# Designing a minibinder against a bacterial polymerase/histidinol phosphatase domain

An arginine ringed by the binder's acidic side chains is the landmark of this site. It belongs to the target, a bacterial polymerase/histidinol phosphatase N-terminal domain-containing protein. All structures and outcomes here come from computer prediction, and real binding may differ.

Target sequence: MALDLHIHSTFSDGTMSPAEVVGLASRKRLTAIALTDHDTIDGFVPAQQAAAGLPLEVVAGLEFSVLHQGTSMHILGYLMDIGHSDLNRMLADLQKGRQERNAKILERLRALGVTIEEDELRQVSVTGQTGRPHIARLLLAKGAVGTMLQAFEKYLGRGGLAYASRPVPTAEDAIAVLRAAGGLCVMAHPQQMDPDLSRLPALLDILVPMGLDGLEAYYPTHSSKARRKIIAAAEHYGLVLTGGSDFHGDIRPGTTIAGGRNVHVPEELLRIMKDRAAAR

Starting binder, 66 residues: MDDDDDILLKEMDSSFRQAYKENGLTEEGVKDVFFDFLLIGEQENDDLSDKVYKLYKRVMKELESQ

In silico complex, binder last:
């Protein structure tokens, strides 16, 4: 029996719908999953509906992209009240921030003689999240560039003629809203921003007082040594552990739900997470 | 050299090359894989997204020169 608490669907940057993810998880005999789509919880209800009548639990989850002291990181959220007003307001504000960045890019393109309307951009995304890759497809379709690569080189990449940065929340704001919603706040894949884990104690000295609840220890690129360091840090700071595949569908060949290299998520972790959430 | 970024970029490199082979040795055959990886980078941060298209440029230049 296995868990996978880190999965992306078509509601963010994965290639499988929530129902397809549930089907795969059921075929692999998982006992629980969480969709942790970027900056959205909209995949949860579809996944829960698809799992109805299956011996498979769908856990509420999301993954915030945040900045902490100038460094990008991810904060996973679990077990939050998906109806919580502050959580939903923050998620709506994040989606509005994406739309405003897109509008700034489109405005700059117009000043350069290339017109893309906001309605055109909305129509190219099935799940509603749009960004620079969708704008690049429209540039190509309008003949403003000859390839997707040219779209980024000339217009959309950092230093390009229409580049605009996307604002992200602070780690503090993400933690605060997750806690307000009754959820757990977990630092995702700590090695991604801290390859030798030498900064982890200093980061935890700051994030734990803010309300950080856990660390993702079981992750495809974590060596046994890295996993042991993360587990030891969690024990020292009184944190829970999580894990998952970071599955995005067919586009990362070597990953699969509750599989791929070095990913075995202990079944007891979900119970421990639930006990912690209940005790708050 | 680096952990998650290097491994992810190596996976993307392999995927670009495989798609090129499987789709008639053309950039057209690789563009959907490129789009999907740009989506992944876009959700992470602008720096990773920029690394994705620079990797793509490097890989395609190599493949088209053969």
């Amino acid at each position: 029996m296995a868990l996978d608490l880190h999965i992306h669907s078509t509601f963010s940057d994965g290639t499988m719908s929530p129902a397809e993810v549930v089907g795969l998880a059921s075929r692999k005999r998982l006992t629980a999953i969480a969709l942790t789509d970027h900056d959205t919880i909209d995949g949860f209800v579809p996944a829960q509906q698809a799992a109805a009548g299956l011996p498979l639990e769908v856990v509420a989850g999301l993954e915030f992209s945040v900045l902490h002291q100038g460094t990008s990181m991810h904060i996973l959220g679990y077990l939050m009240d998906i109806g919580h007003s502050d959580l939903n307001r923050m998620l709506a504000d994040l989606q509005k921030g994406r739309q405003e960045r897109n509008a700034k890019i489109l405005e700059r393109l117009r000043a350069l003689g290339v017109t893309i309307e906001e309605d055109e951009l909305r129509q190219v995304s099935v799940t509603g999240q749009t960004g620079r890759p969708h704008i690049a497809r429209l540039l190509l379709a309008k003949g403003a560039v000859g390839t997707m690569l040219q779209a980024f080189e000339k217009y959309l990449g950092r230093g390009g003629l229409a580049y605009a940065s996307r604002p992200v929340p602070t780690a503090e704001d993400a933690i605060a809203v997750l806690r307000a919603a009754g959820g757990l706040c977990v630092m995702a894949h700590p090695q991604q921003m801290d390859p030798d884990l030498s900064r982890l104690p200093a980061l935890l000295d700051i994030l734990v007082p803010m309300g950080l609840d856990g660390l993702e220890a079981y992750y495809p690129t974590h060596s046994s040594k890295a996993r042991r360091k993360i587990i030891a840090a969690a024990e020292h700071y009184g944190l829970v552990l999580t894990g998952g595949s970071d599955f995005h569908g067919d586009i990362r060949p070597g990953t699969t739900i509750a599989g791929g290299r070095n990913v075995h998520v202990p079944e007891e972790l979900l119970r421990i997470m639930k006990d912690r959430a209940a005790a708050r | 050299m680096d952990d998650d970024d290097d491994i992810l970029l190596k996976e993307m490199d392999s995927s670009f090359r495989q798609a090129y082979k499987e789709n008639g040795l053309t950039e057209e055959g690789v563009k959907d894989v490129f789009f999907d990886f740009l989506l992944i980078g876009e959700q992470e941060n602008d720096d990773l997204s920029d690394k994705v298209y620079k990797l793509y440029k490097r890989v395609m230049k190599e493949l088209e020169s053969q």

That arginine is the target's R132, met by the binder's E42, D46, S49 and D50. The binder's second helix lies across the target's P133, H134 and I251, and its third covers L149 and F152. Each step makes replacements in the best design so far and is compared with it.

## The faces of the second and third helices

Can the I7P+F35Y+S49V variant out-bind the starting design? No, it is predicted to fall far short, and the model finds no reliable way to dock it. Binder I7, in the first helix, lay against the target's T221, and F35 against P133, H134, R137 and M148. Valine cannot make the hydrogen bond from binder S49 to the target's R132, which is one possible cause among the three changes.

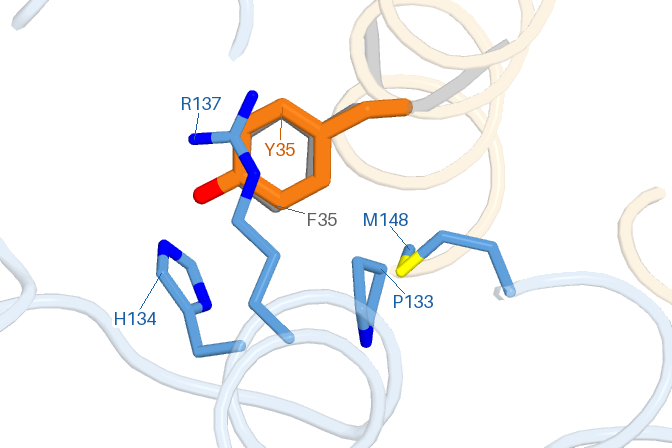
F35Y, laid onto the earlier pose near target P133, H134, R137 and M148, with the old side chain gray, the new one orange and target residues blue. The close-ups each come from a single predicted structure, whose polar contacts are dashed; a bond that most other predictions lack is treated as absent in the text.

Does D32E+F35Y+E44Q+S49F increase binding, decrease it or leave it unchanged? Predicted binding decreases sharply, again without a trustworthy pose. Binder D32 paired with the target's R137, and E44, in the loop after the second helix, hydrogen-bonded to H74. Both steps so far alter binder F35 and remove the S49 hydroxyl, so neither change can be singled out.

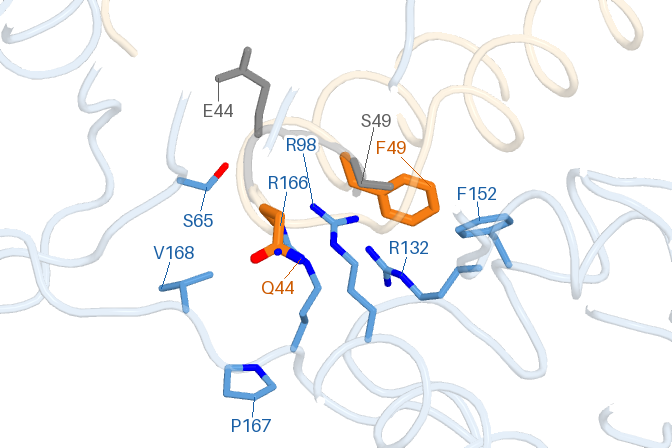
E44Q+S49F, laid onto the earlier pose near target S65, R98, R132, F152 and R166.

Is it true that Y53W would leave binding unaffected? No, computed binding drops steeply, and the binder's placement becomes uncertain. Binder Y53, in the third helix, fits against the target's L149, F152, E153 and G157. Tryptophan is aromatic too, but its double ring may not fit that space.

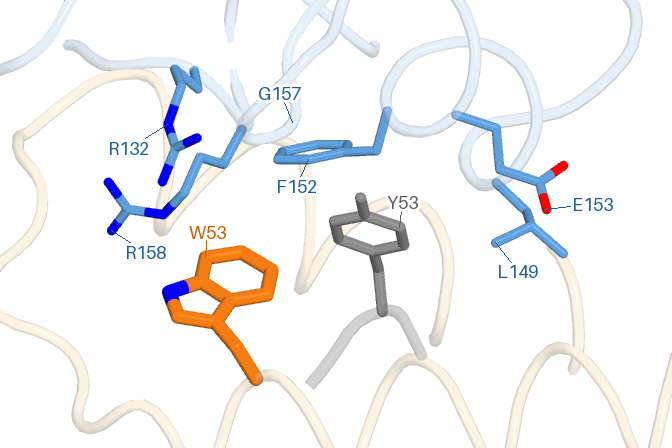
Y53W, laid onto the earlier pose near target L149, F152, E153 and G157.

Is the I7P+K31E+F35Y+L39I variant going to bind worse? No, it is expected to bind better, and it becomes the best design so far. Binder L39 touched only the target's D13, whereas I39 also reaches P133 and H134. Binder Y35 keeps P133, R137 and M148 but gives up H134, P7 still meets T221, and E31 just grazes M148.

Fuller cover of the target's P133 may help, though no replacement is isolated. Since I7P and F35Y are tolerated here, suspicion for the earlier losses shifts toward binder position 49.

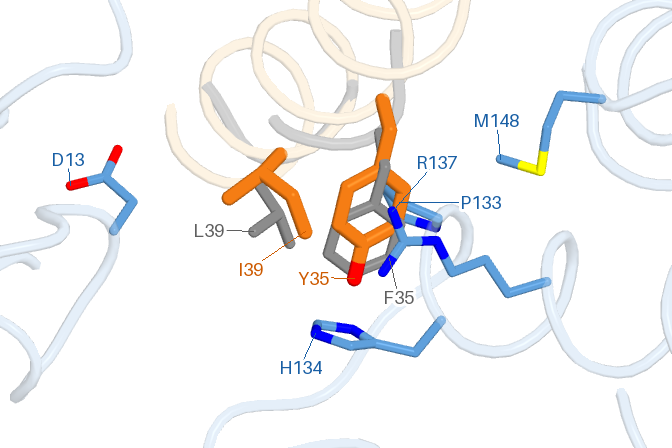
F35Y+L39I beside target D13, P133, H134, R137 and M148.

Is the D32Y+D47Q+Y53F+K57Y variant worth pursuing? No, its modelled binding is much weaker. Three salt bridges disappear: binder D32 with the target's R137, D47 with R158, and K57 with E153. Binder F53 keeps only F152 among the tyrosine's partners. Neutral side chains probably serve this charged surface poorly, but the loss cannot be divided among the replacements.

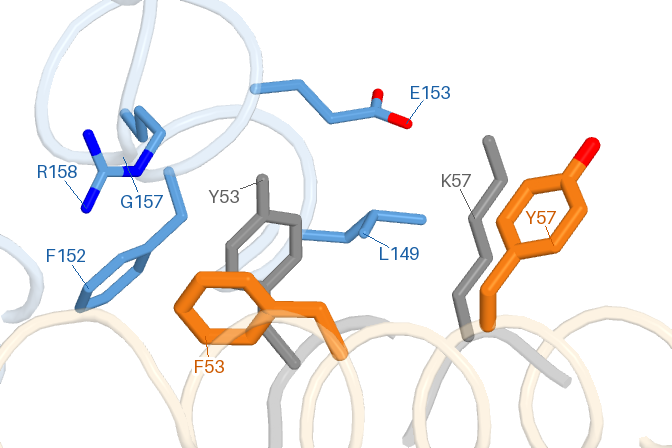
Y53F+K57Y beside target L149, F152, E153, G157 and R158.

## The end of the second helix

Is E42Q deleterious to binding? Yes, severely so in the prediction, which no longer settles on a pose. Binder E42 forms salt bridges with the target's R101 and R132 and hydrogen-bonds to the R132 backbone. Glutamine has nearly the same shape but no charge, so this lone replacement strongly suggests that the negative charge matters.

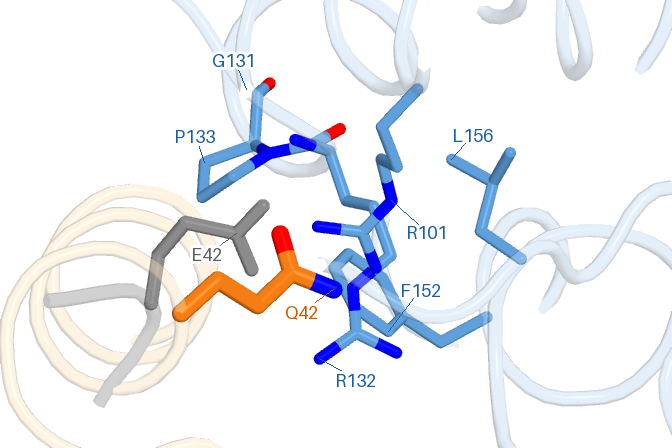
E42Q, laid onto the earlier pose near target R101, G131, R132 and P133.

Can the I40Y variant out-bind the best design so far? No, it falls well behind in the model, with no dependable pose. Binder I40 nestles against the target's H248, I251 and R252, where a long aromatic side chain may be hard to accommodate.

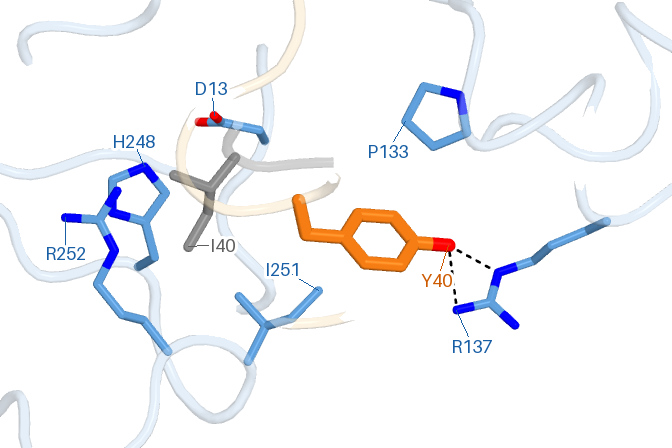
I40Y near target D13, H248, I251 and R252.

## The N-terminus and the edge of the second helix

Does D5K+D6N+D32E raise binding, lower it or make no difference? It raises predicted binding, and all three replacements are carried forward. Binder D5 and D6, in the N-terminal loop, had no lasting partners. Now K5 rests on the target's P195, and N6 hydrogen-bonds to the backbone of Q192. Binder E32 loses the salt bridge to the target's R137 in this model, so the gain plausibly comes from the newly engaged N-terminus, although that is not tested separately.

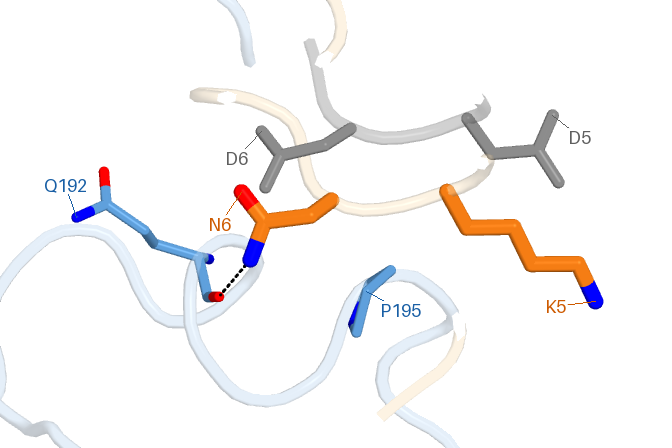
D5K+D6N beside target Q192 and P195.

## The central turn and its flanking helices

Would Q43E+N45S+Y53R leave binding as it is? No, binding is expected to drop. Binder Q43, ending the second helix, hydrogen-bonded to the target's R98 and Q129. E43 gains salt bridges to R98 and R166, but sits close to the target's D39, a like charge. In the binder's loop, S45 barely reaches the target's S72, where N45 held both L67 and S72, and binder R53 retains only F152. Repulsion and lost packing may together outweigh the new ion pairs.

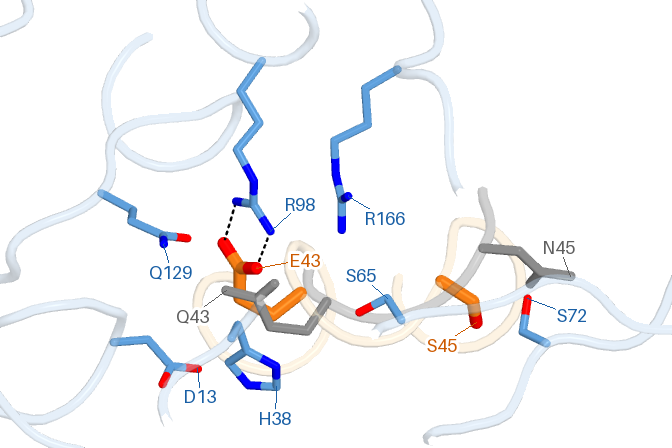
Q43E+N45S beside target D13, H38, S65, S72, R98 and R166.

Is I40Y, now made on the updated design, going to bind worse? Yes, far worse by the computation. This time the tyrosine has a pose, hydrogen-bonding to the target's Q192, Y219, D246 and R252. However, it leaves I251, which the isoleucine touched, and binder K5 and N6 lose their holds on P195 and Q192. The larger ring may shift the binder, so extra hydrogen bonds need not mean a better fit.

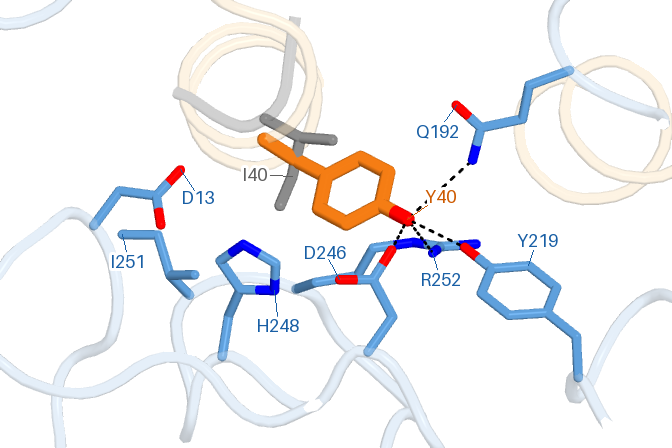
I40Y beside target Q192, Y219, D246, H248, I251 and R252.

Is the E31M+I39L+E42S+Q43R variant worth taking further? No, it is predicted to bind far more weakly and cannot be placed with confidence. Binder E31 had no regular partner, while I39 covered the target's P133, H134 and I251. E42S removes the charge that already looked important, and Q43R puts a positive charge near the target's R98. Either could do harm, but their effects are not separated.

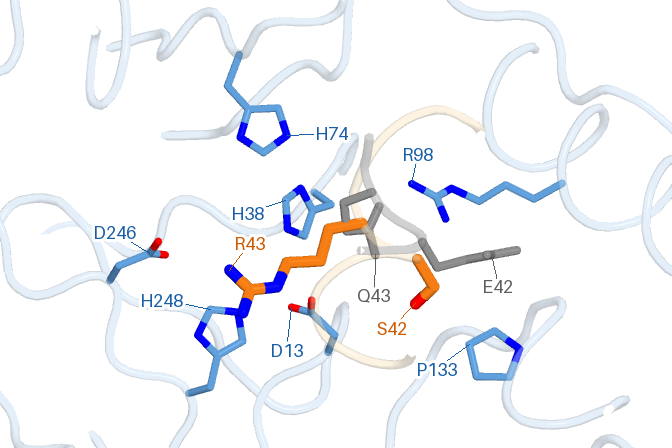
E42S+Q43R, laid onto the earlier pose near target D13, H38, H74, R98 and P133.

Does F37L harm binding? No, the model finds it advantageous, and this is the new best design so far. At this position in the binder's second helix, phenylalanine and leucine both merely brush the target's P253. Binder E44 gains a backbone hydrogen bond to the target's R166, but the local contacts do not explain the improvement.

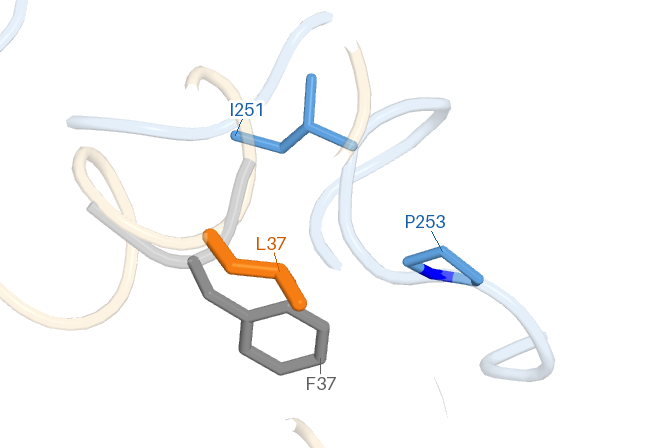
F37L beside target I251 and P253.

Can the Y35F+D36L+E44L variant bind more tightly than that design? No, its predicted binding is far weaker. Binder F35 keeps the tyrosine's partners and adds the target's M148, and L36 touches I251 as D36 did. The clearest change is in the binder's loop, where L44 loses the hydrogen bonds E44 made to the target's S72, Q192 and R166. A hydrophobic side chain probably suits this polar spot badly, though the other replacements may contribute.

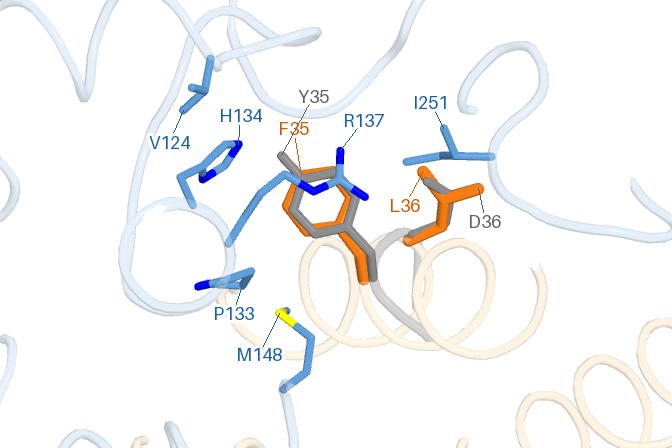
Y35F+D36L beside target P133, H134, R137, M148 and I251.

Does I40W strengthen binding, weaken it or leave it alone? It greatly weakens computed binding. Binder W40 keeps the target's H248, I251 and R252 and adds a hydrogen bond to H248. Yet binder M1, K5 and P7 lose contact with the target's M193, P195 and Q191, respectively. As with tyrosine, bulk here seems to disturb the seating of the whole binder.

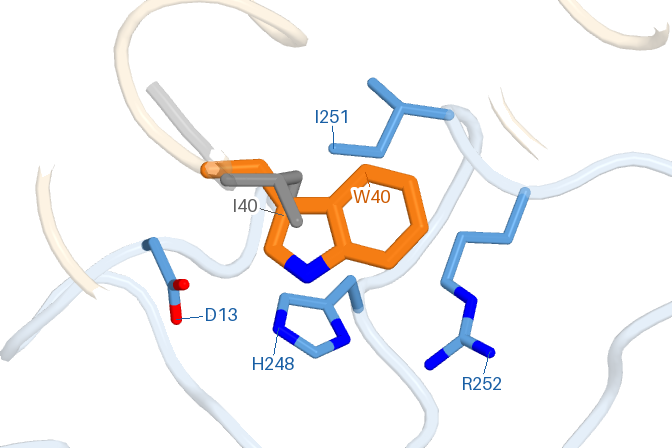
I40W beside target D13, H248, I251 and R252.

## The whole interface

The best design overall carries D5K+D6N+I7P+K31E+D32E+F35Y+F37L+L39I. It is predicted to bind far better than the start, with a confidently modelled interface in which binder E32 does pair with the target's R137.

Final binder: MDDDKNPLLKEMDSSFRQAYKENGLTEEGVEEVFYDLLIIGEQENDDLSDKVYKLYKRVMKELESQ

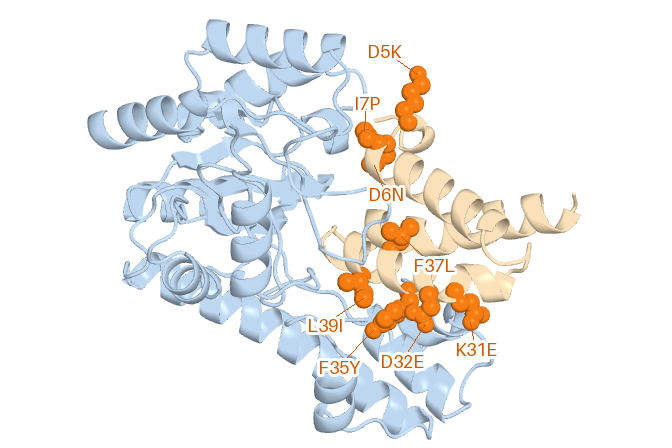
The final complex, with the target pale blue, the binder pale orange and side chains that differ from the start as orange spheres.

## What this target wants

The predictions favor acidic side chains facing the target's R101 and R132, most clearly binder E42, accompanied by D46, D50 and the S49 hydroxyl. They also favor a compact hydrophobic I40 against the target's I251, and Y53 against L149 and F152. These positions should be spared a lost charge at 42, large aromatics at 40 and tryptophan at 53. Leucine is preferred to phenylalanine at binder position 37, for reasons that remain unclear.

Evidence from combined replacements is less certain. It favors binder Y35 and I39 over the target's P133, polar Q43, E44 and N45 at the turn, charged D47 and K57 opposite R158 and E153, and an N-terminus that reaches Q192 and P195. It argues against hydrophobic side chains at binder positions 44 and 49, and against either charge at 43.